Shaping a minibinder against a Tenacibaculum DUF6933 protein

The target was a DUF6933 domain-containing protein from Tenacibaculum, with the sequence: MITLYCSNKLQKYLGFKDNQIEQDKHNSVNSWNGHLFTVNRKKCLFFMNQDTYFSFIVYDIKKPDIKHLDKLFITGFIKELNKLQLITPEQETQLKNRFTKVFLHKSINNRKVIGNINNLIQILDFHKSEFEDMQLYFETETLNKIPLKQLGFMFPFEAIQTKLNQLFTHLQIQK

The starting design was a minibinder of 77 residues: MRLLFLLLEFILNQLPGDPDDFDPDDEEDIRFAERFIEFVDSDGLDPDDPNLTPEEREVFERYFKIVKAYEKRLAAQ

Predicted starting complex, target first:
């Protein structure tokens, strides 16, 4: 299960007022921040894991797509993991079976994660004119290869791989 | 300024000050330098690119200060 801590703008866009229940407290893979932003007049969702700073973007969403936010999140997460070659097909199936629902939560004061998202969104907005003619998507693979002080200058892709290995070991024990 | 150079500047700004404050005896600063060099190498940046703007060239100069300090430490081991 995923807990998504929404920015105020995202909360308003999704149209919820109260936290959805049935989330574990913070764990290494299930707690994420979500932000709504615009690139090239298209609405996009930015997701970042609270422990690892692993991130991905869902590009060009429409209002009806939010009815399937669970699917948008899981599909985007799996796609980014596959681009970075972090999971096997078997592990992909295990993630899809475990992370079937996204619980919506109001923003919390997680200044390090929120600050990182805001800085990266600002960088994307500054460069939108350079991508208009040649690219319709953001290259999220590069974001996961940025060394971050908050991780002791580890890459986010390394950090999430460690947490996923712990998760897959746990899932194997529960068989 | 190109996206890649804004990302380089973002990385550089994670140091708590001027690149001249890089401490080659600090294990965290050494890890930063190693990871930063790996990031730059993976993107194939060319410091001799004739199309570098003045702003982009300044970002490269900040990067090379880190690399020089890191290489000096390696030579001292």
């Amino acid at each position: 299960m995923i807990t998504l801590y929404c920015s105020n703008k995202l909360q308003k866009y999704l149209g919820f007022k109260d936290n959805q229940i049935e989330q574990d407290k913070h764990n290494s893979v299930n707690s994420w921040n979500g932000h709504l932003f615009t690139v090239n007049r298209k609405k996009c969702l930015f997701f970042m894991n609270q422990d690892t700073y692993f991130s991905f973007i869902v590009y060009d969403i429409k209002k009806p797509d939010i009815k399937h936010l669970d699917k948008l999140f899981i599909t985007g997460f799996i796609k980014e993991l596959n681009k970075l070659q972090l999971i096997t097909p078997e592990q992909e199936t295990q993630l899809k079976n475990r992370f079937t629902k996204v619980f919506l939560h109001k923003s919390i004061n997680n200044r390090k994660v929120i600050g990182n998202i805001n800085n990266l969104i600002q960088i994307l907005d500054f460069h939108k004119s350079e991508f208009e003619d040649m690219q319709l998507y953001f290259e999220t693979e590069t974001l996961n290869k940025i060394p971050l002080k908050q991780l002791g200058f580890m890459f986010p892709f390394e950090a999430i791989q460690t947490k996923l290995n712990q998760l897959f070991t746990h899932l194997q024990i529960q068989k | 300024m190109r996206l890649l150079f804004l990302l380089l500047e973002f990385i550089l700004n994670q140091l708590p000050g001027d690149p001249d404050d890089f401490d080659p005896d600090d294990e965290e600063d050494i890890r930063f330098a190693e990871r930063f060099i790996e990031f730059v190498d993976s993107d194939g940046l060319d410091p001799d690119d004739p199309n570098l703007t003045p702003e982009e060239r300044e970002v490269f100069e900040r990067y090379f200060k880190i690399v020089k300090a890191y290489e000096k430490r390696l030579a001292a081991q």

The site had a helical part, including target residues I123, F126, H127 and T142, and a loop running from K145 to F155, with E158 just beyond. In the starting design, the binder's first helix laid L3, L6, L7, F10 and I11 across the helical part and the start of the loop, and its Q14 hydrogen-bonded to the loop's backbone. The second helix lay mainly along the loop. Below, residues numbered above 100 always belong to the target, and the rest to the binder.

All structures and binding outcomes here came from computation, and none was measured. Each mutant was made from the best design so far, the incumbent, and compared with it.

The first mutant combined R2S, L6Q and E38I. R2, near the N terminus, had grazed H127, L6 had rested on I123, F126 and H127, and E38 in the second helix had lain against F155. Predicted affinity rose, and this mutant became the incumbent. S2 remained marginal, Q6 kept F126 and H127 but left I123, and I38 stayed on F155. Nearby, E28 gained contact with G152, and R31 and R35 with M154. Isoleucine plausibly suited an aromatic neighbor better than glutamate did, but no single substitution could be credited.

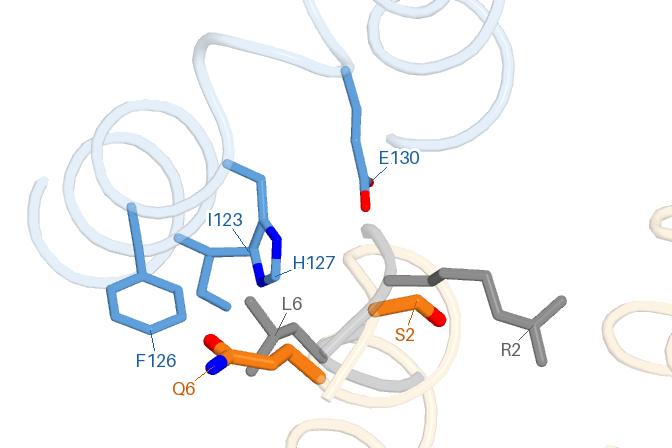
L6Q and R2S are shown near target I123, F126, H127 and E130, with old side chains in gray, new ones in orange and target residues in blue. In every panel, a dashed line is a polar contact in that particular model; the description keeps to bonds found in a majority of the models.

Q14L replaced the glutamine that hydrogen-bonded to the backbone of P147 and K149 while touching L148 and F153. By the model, this mutant was far less likely to bind, and it could not be placed reliably on the target. Leucine is similar in size but has no side-chain donor or acceptor, so the loss of those hydrogen bonds was the likely cause.

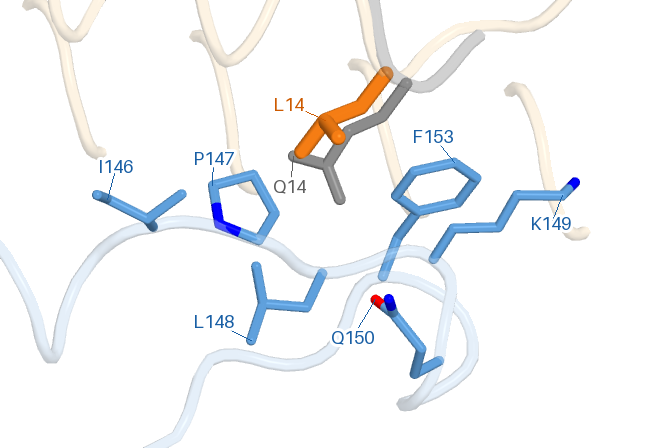
Q14L is shown beside target residues I146 to Q150 and F153.

F36L changed a second-helix residue that only brushed P147. The substitution was predicted to be helpful and was carried forward. L36 made equally little contact, but in the first helix L7 gained L143 while L3 lost I123. The smaller side chain may have let the helices settle differently, since its own contacts did not explain the gain.

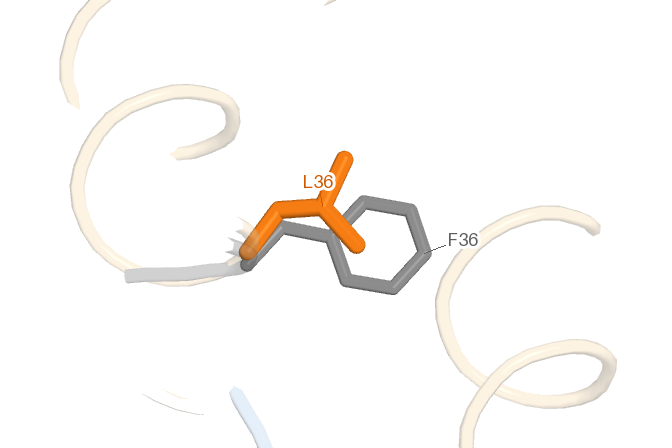
F36L is shown with no target residue close enough to be drawn.

The next mutant paired L15E with R35N. L15, in a binder loop, had no lasting contact with the target, whereas R35 in the second helix lay across P147, M154 and F155 and formed a salt bridge with E158. Predicted affinity hardly moved, and the incumbent stayed. E15 formed a salt bridge with K149 and touched F153. N35 gave up M154 and E158, kept P147 and F155, and hydrogen-bonded to the backbone of F153. The new polar contacts may have offset what was lost.

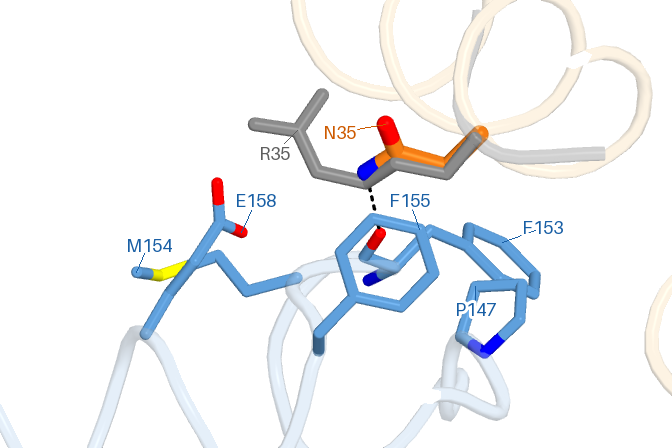
R35N is shown among target P147, F153, M154, F155 and E158.

L4Q, L15E and L74M were then made together. L4 in the first helix had skimmed T142, while L15 and the third-helix residue L74 had no steady partner on the target. The result was a poorer predicted binder. Neither Q4 nor M74 engaged the target, and E15 scarcely reached K149. P16 gained F153, but Q14 lost L148. A shift around Q14 may have mattered, though the responsible substitution could not be identified.

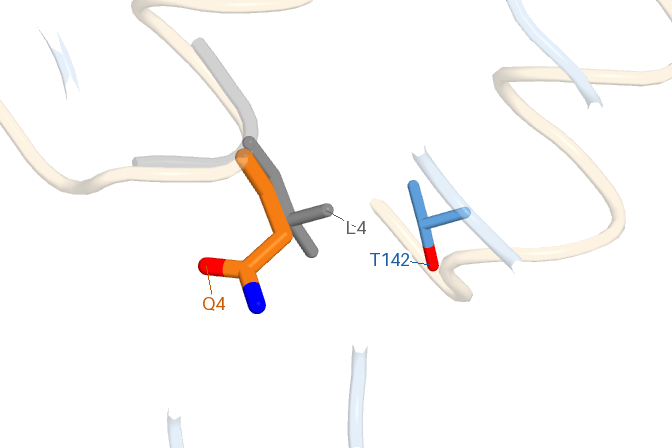
L4Q is shown next to target T142.

Another mutant carried L3Y and R35E. L3 had rested on H127, and R35 had spanned P147, M154 and F155 while pairing with E158. Predicted affinity fell sharply, and no dependable binding arrangement emerged. Glutamate would have put a negative charge near E158, and tyrosine may have crowded the surface around H127. Either or both could have been responsible.

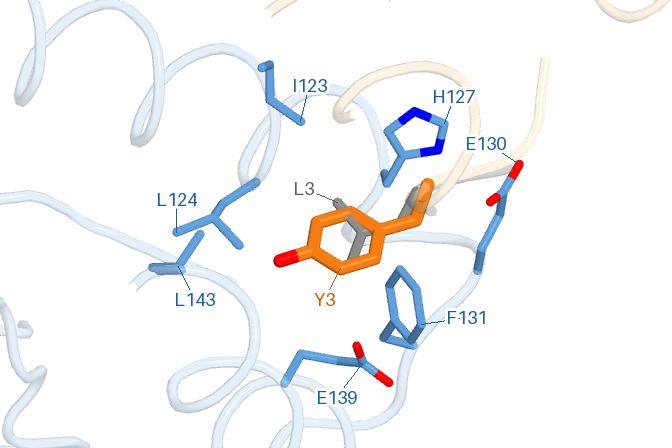
L3Y is shown with nearby target residues, including I123, L124, H127 and F131.

F32Q altered the second-helix phenylalanine that lay against the target's F153. It was predicted to impair binding severely, and the binder's position became uncertain. As the only substitution, it showed that a residue with a small footprint could matter greatly. A polar amide probably could not replace the nonpolar packing between the rings, although F32 may also have supported the binder's fold.

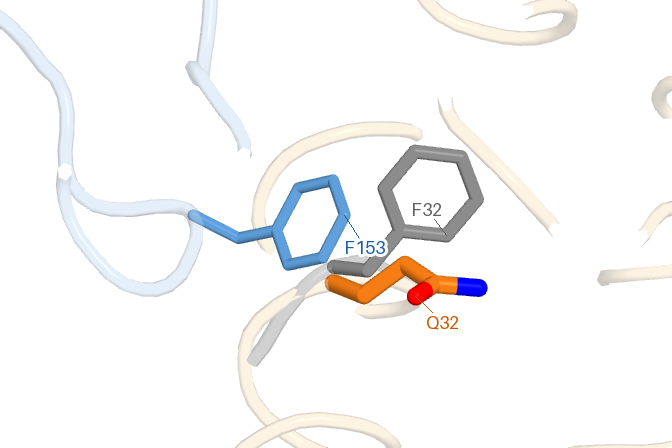
F32Q is shown opposite target F153.

L3M, L4F and R35Y came next. L3 had touched H127, L4 had been at the fringe of T142, and R35 had joined the target loop to E158. This mutant was a much poorer predicted binder. Yet M3 reached F131 and Y137 and made a backbone hydrogen bond with H127, while Y35 kept the loop contacts, added F153 and exchanged the salt bridge for a hydrogen bond to E158. F4 found no stable partner. Elsewhere E28 gained F153, but L7 lost L143 and F10 lost I123. The new side chains may have displaced the middle of the first helix, at a cost that the added contacts did not repay.

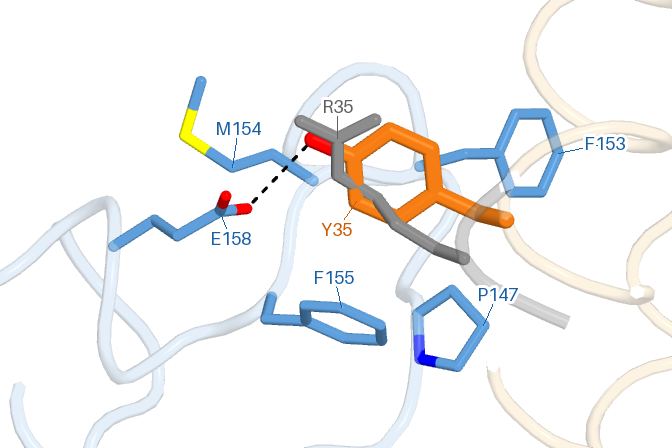
R35Y is shown against target P147, F153, M154, F155 and E158.

The following mutant combined E9H with L15E and R35N. E9, in the first helix, and L15 had made no regular target contact, and R35 had held its usual place on the loop and E158. The model rated it less likely to bind. E15 again paired with K149 and N35 with the backbone of F153, while H9 stayed off the target. Because L15E and R35N together had been neutral, the decline pointed to E9H. The contacts did not show why.

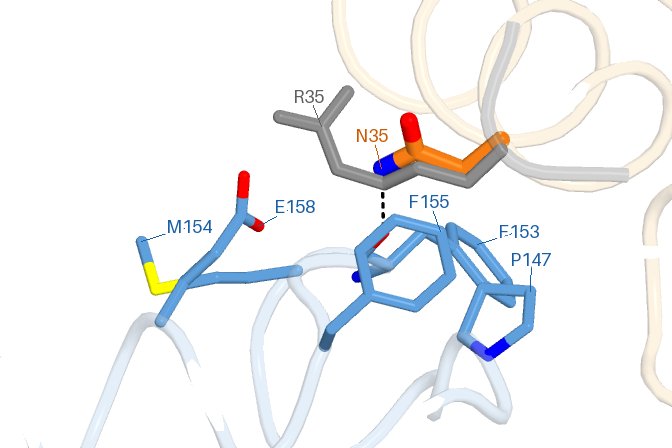
R35N, one of this mutant's substitutions, is shown with target P147, F153 to F155 and E158.

R35N was also tried with D25N, pairing the replacement of the arginine that bridged to E158 with a change at a loop residue that had no steady target contact. The pair was predicted to be harmless but offered no gain, and it was not kept. N25 remained unengaged, and N35 again touched P147 and F155 and bonded to the backbone of F153. The salt bridge thus seemed dispensable when asparagine took over, even without E15.

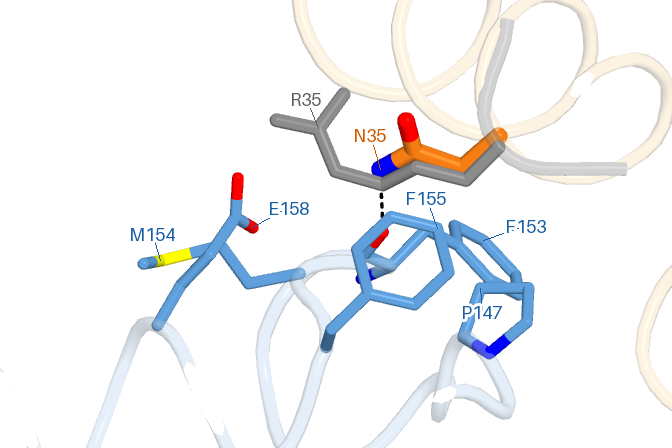
R35N is shown facing target P147, F153, M154, F155 and E158.

Q6K, R35F and I38L changed three interface residues at once. Q6 had lain on F126 and H127, I38 on F155, and R35 on P147, M154 and F155, with its charge paired to E158. The combination was predicted to be very harmful, and the model found no convincing complex. Phenylalanine could make neither the salt bridge of arginine nor the side-chain hydrogen bonds of asparagine, which made R35F a suspect, but the other substitutions may have contributed.

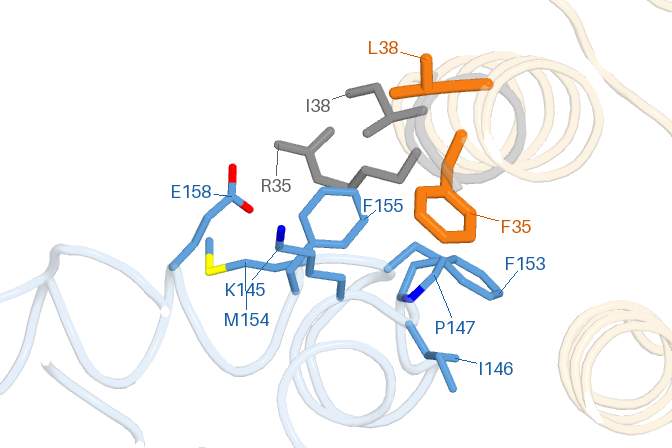
R35F and I38L are shown with target K145 to P147, F153 to F155 and E158.

S42E placed an acid at a second-helix position that had no persistent contact with the target. Predicted affinity was essentially unchanged, so the incumbent remained. E42 formed a salt bridge with K145, while L7 lost L143. Exposed charge pairs often yield little because both partners are already well solvated, and any benefit here may have been canceled by the lost packing.

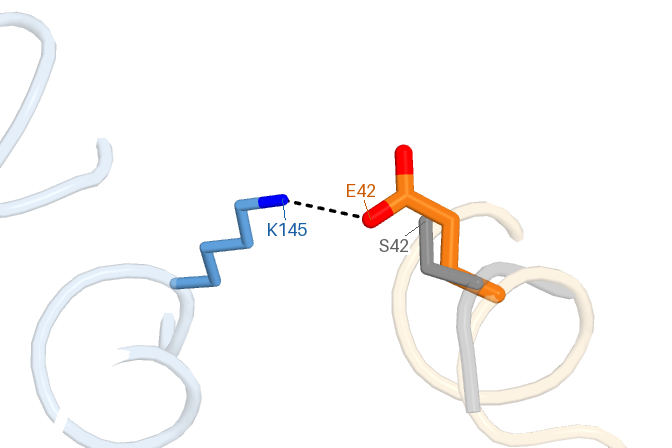
S42E is shown beside target K145.

R31P and F39L both fell in the second helix. R31 had hydrogen-bonded to the backbone of G152 and touched F153 and M154, and F39 had rested on T142. Binding became far less likely by the model, which gave no trustworthy placement. Proline would have removed the arginine's hydrogen bond and, lacking a backbone NH, may have distorted the helix. The effect of F39L could not be separated from this.

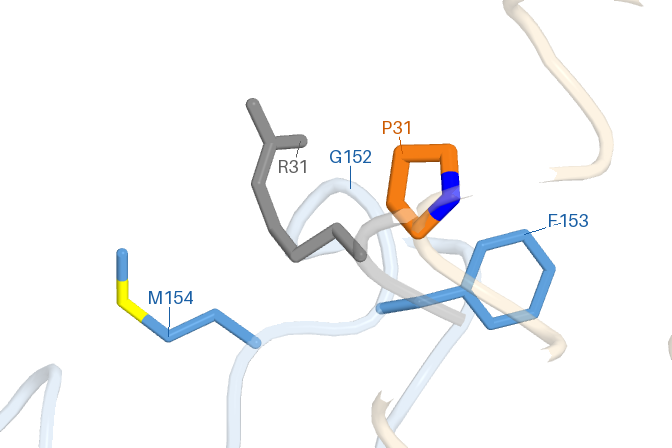
R31P is shown near target G152, F153 and M154.

E28D was then combined with R35N. E28 in the second helix had packed against G152, and R35 against the loop beside its partner E158. Predicted affinity fell. N35 made the same contacts as before, but D28 only grazed G152 and F153. Since R35N had appeared in two neutral mutants, the shorter reach of aspartate was the likelier cause, although E28D was never tested alone.

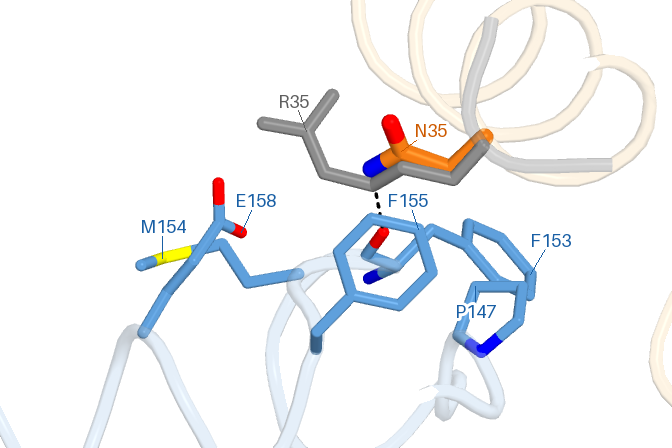
R35N is shown with its target neighbors P147, F153, M154, F155 and E158.

Q14M returned to the glutamine that bonded to the backbone of P147 and K149 and lay against L148 and F153. The substitution was predicted to impair binding greatly. M14 still fitted against P147, L148 and F153, but the hydrogen bonds were gone, and L7 lost L143 and I146. Together with Q14L, this suggested that filling the space was not enough and that the loop's backbone needed a polar partner.

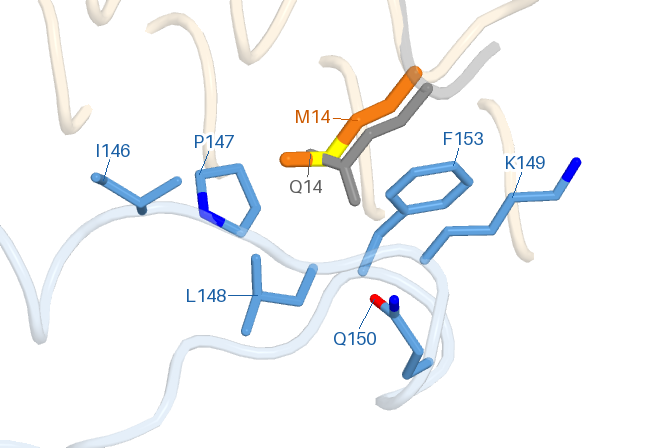
Q14M is shown alongside target I146 to Q150 and F153.

D43N and F64K were made together. D43 in the second helix had lightly touched T142, and F64 in the third had no consistent target contact. This mutant was a better predicted binder and became the incumbent. N43 still only brushed T142, and K64 did not engage the target, so the contacts left the gain unexplained. Both substitutions made an acidic binder less negative, which may have helped, but neither was isolated.

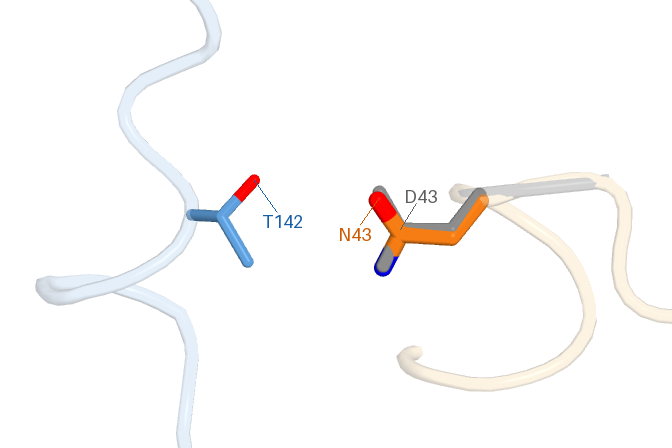
D43N is shown near target T142.

That incumbent was the best design overall, carrying R2S, L6Q, F36L, E38I, D43N and F64K. It was a far better predicted binder than the starting design, and its interface was modeled with confidence. Its sequence was: MSLLFQLLEFILNQLPGDPDDFDPDDEEDIRFAERLIIFVDSNGLDPDDPNLTPEEREVFERYKKIVKAYEKRLAAQ

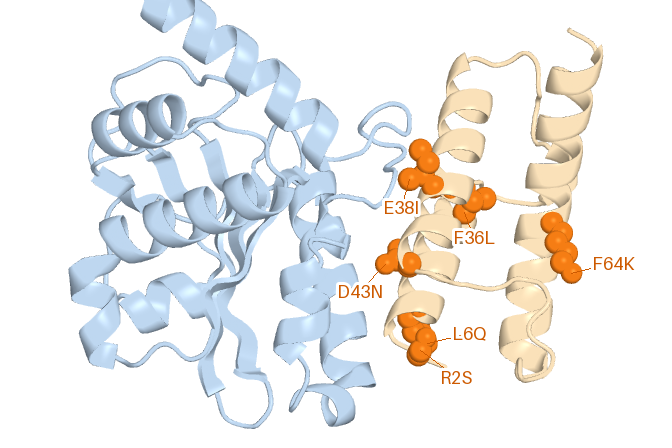
The whole final complex is shown with the target in pale blue, the binder in pale orange and the side chains that differ from the start as orange spheres.

For this target, the predictions favored a nonpolar face on the first helix, with L3, L7, F10 and I11 covering target residues that included I123, L124, L143, I146 and P147. Against the target loop, the clearest preferences were for glutamine at 14, bonding to the backbone of P147 and K149, and phenylalanine at 32, packing against F153. Less direct evidence favored keeping E28 and R31 beside G152. Position 35 accepted arginine or asparagine, each combining packing with a polar interaction. Q6 on F126 and H127, I38 on F155 and F39 on T142 completed the interface.

The predictions argued against a nonpolar side chain at 14 and a polar one at 32. They also cast doubt on proline at 31 and on acidic or aromatic residues at 35, though these were seen only alongside other substitutions. Mutants with new salt bridges to K145 or K149 brought no predicted gain. The favored designs kept the central packing and the hydrogen bonds to the target's backbone, and changed the residues around and behind them.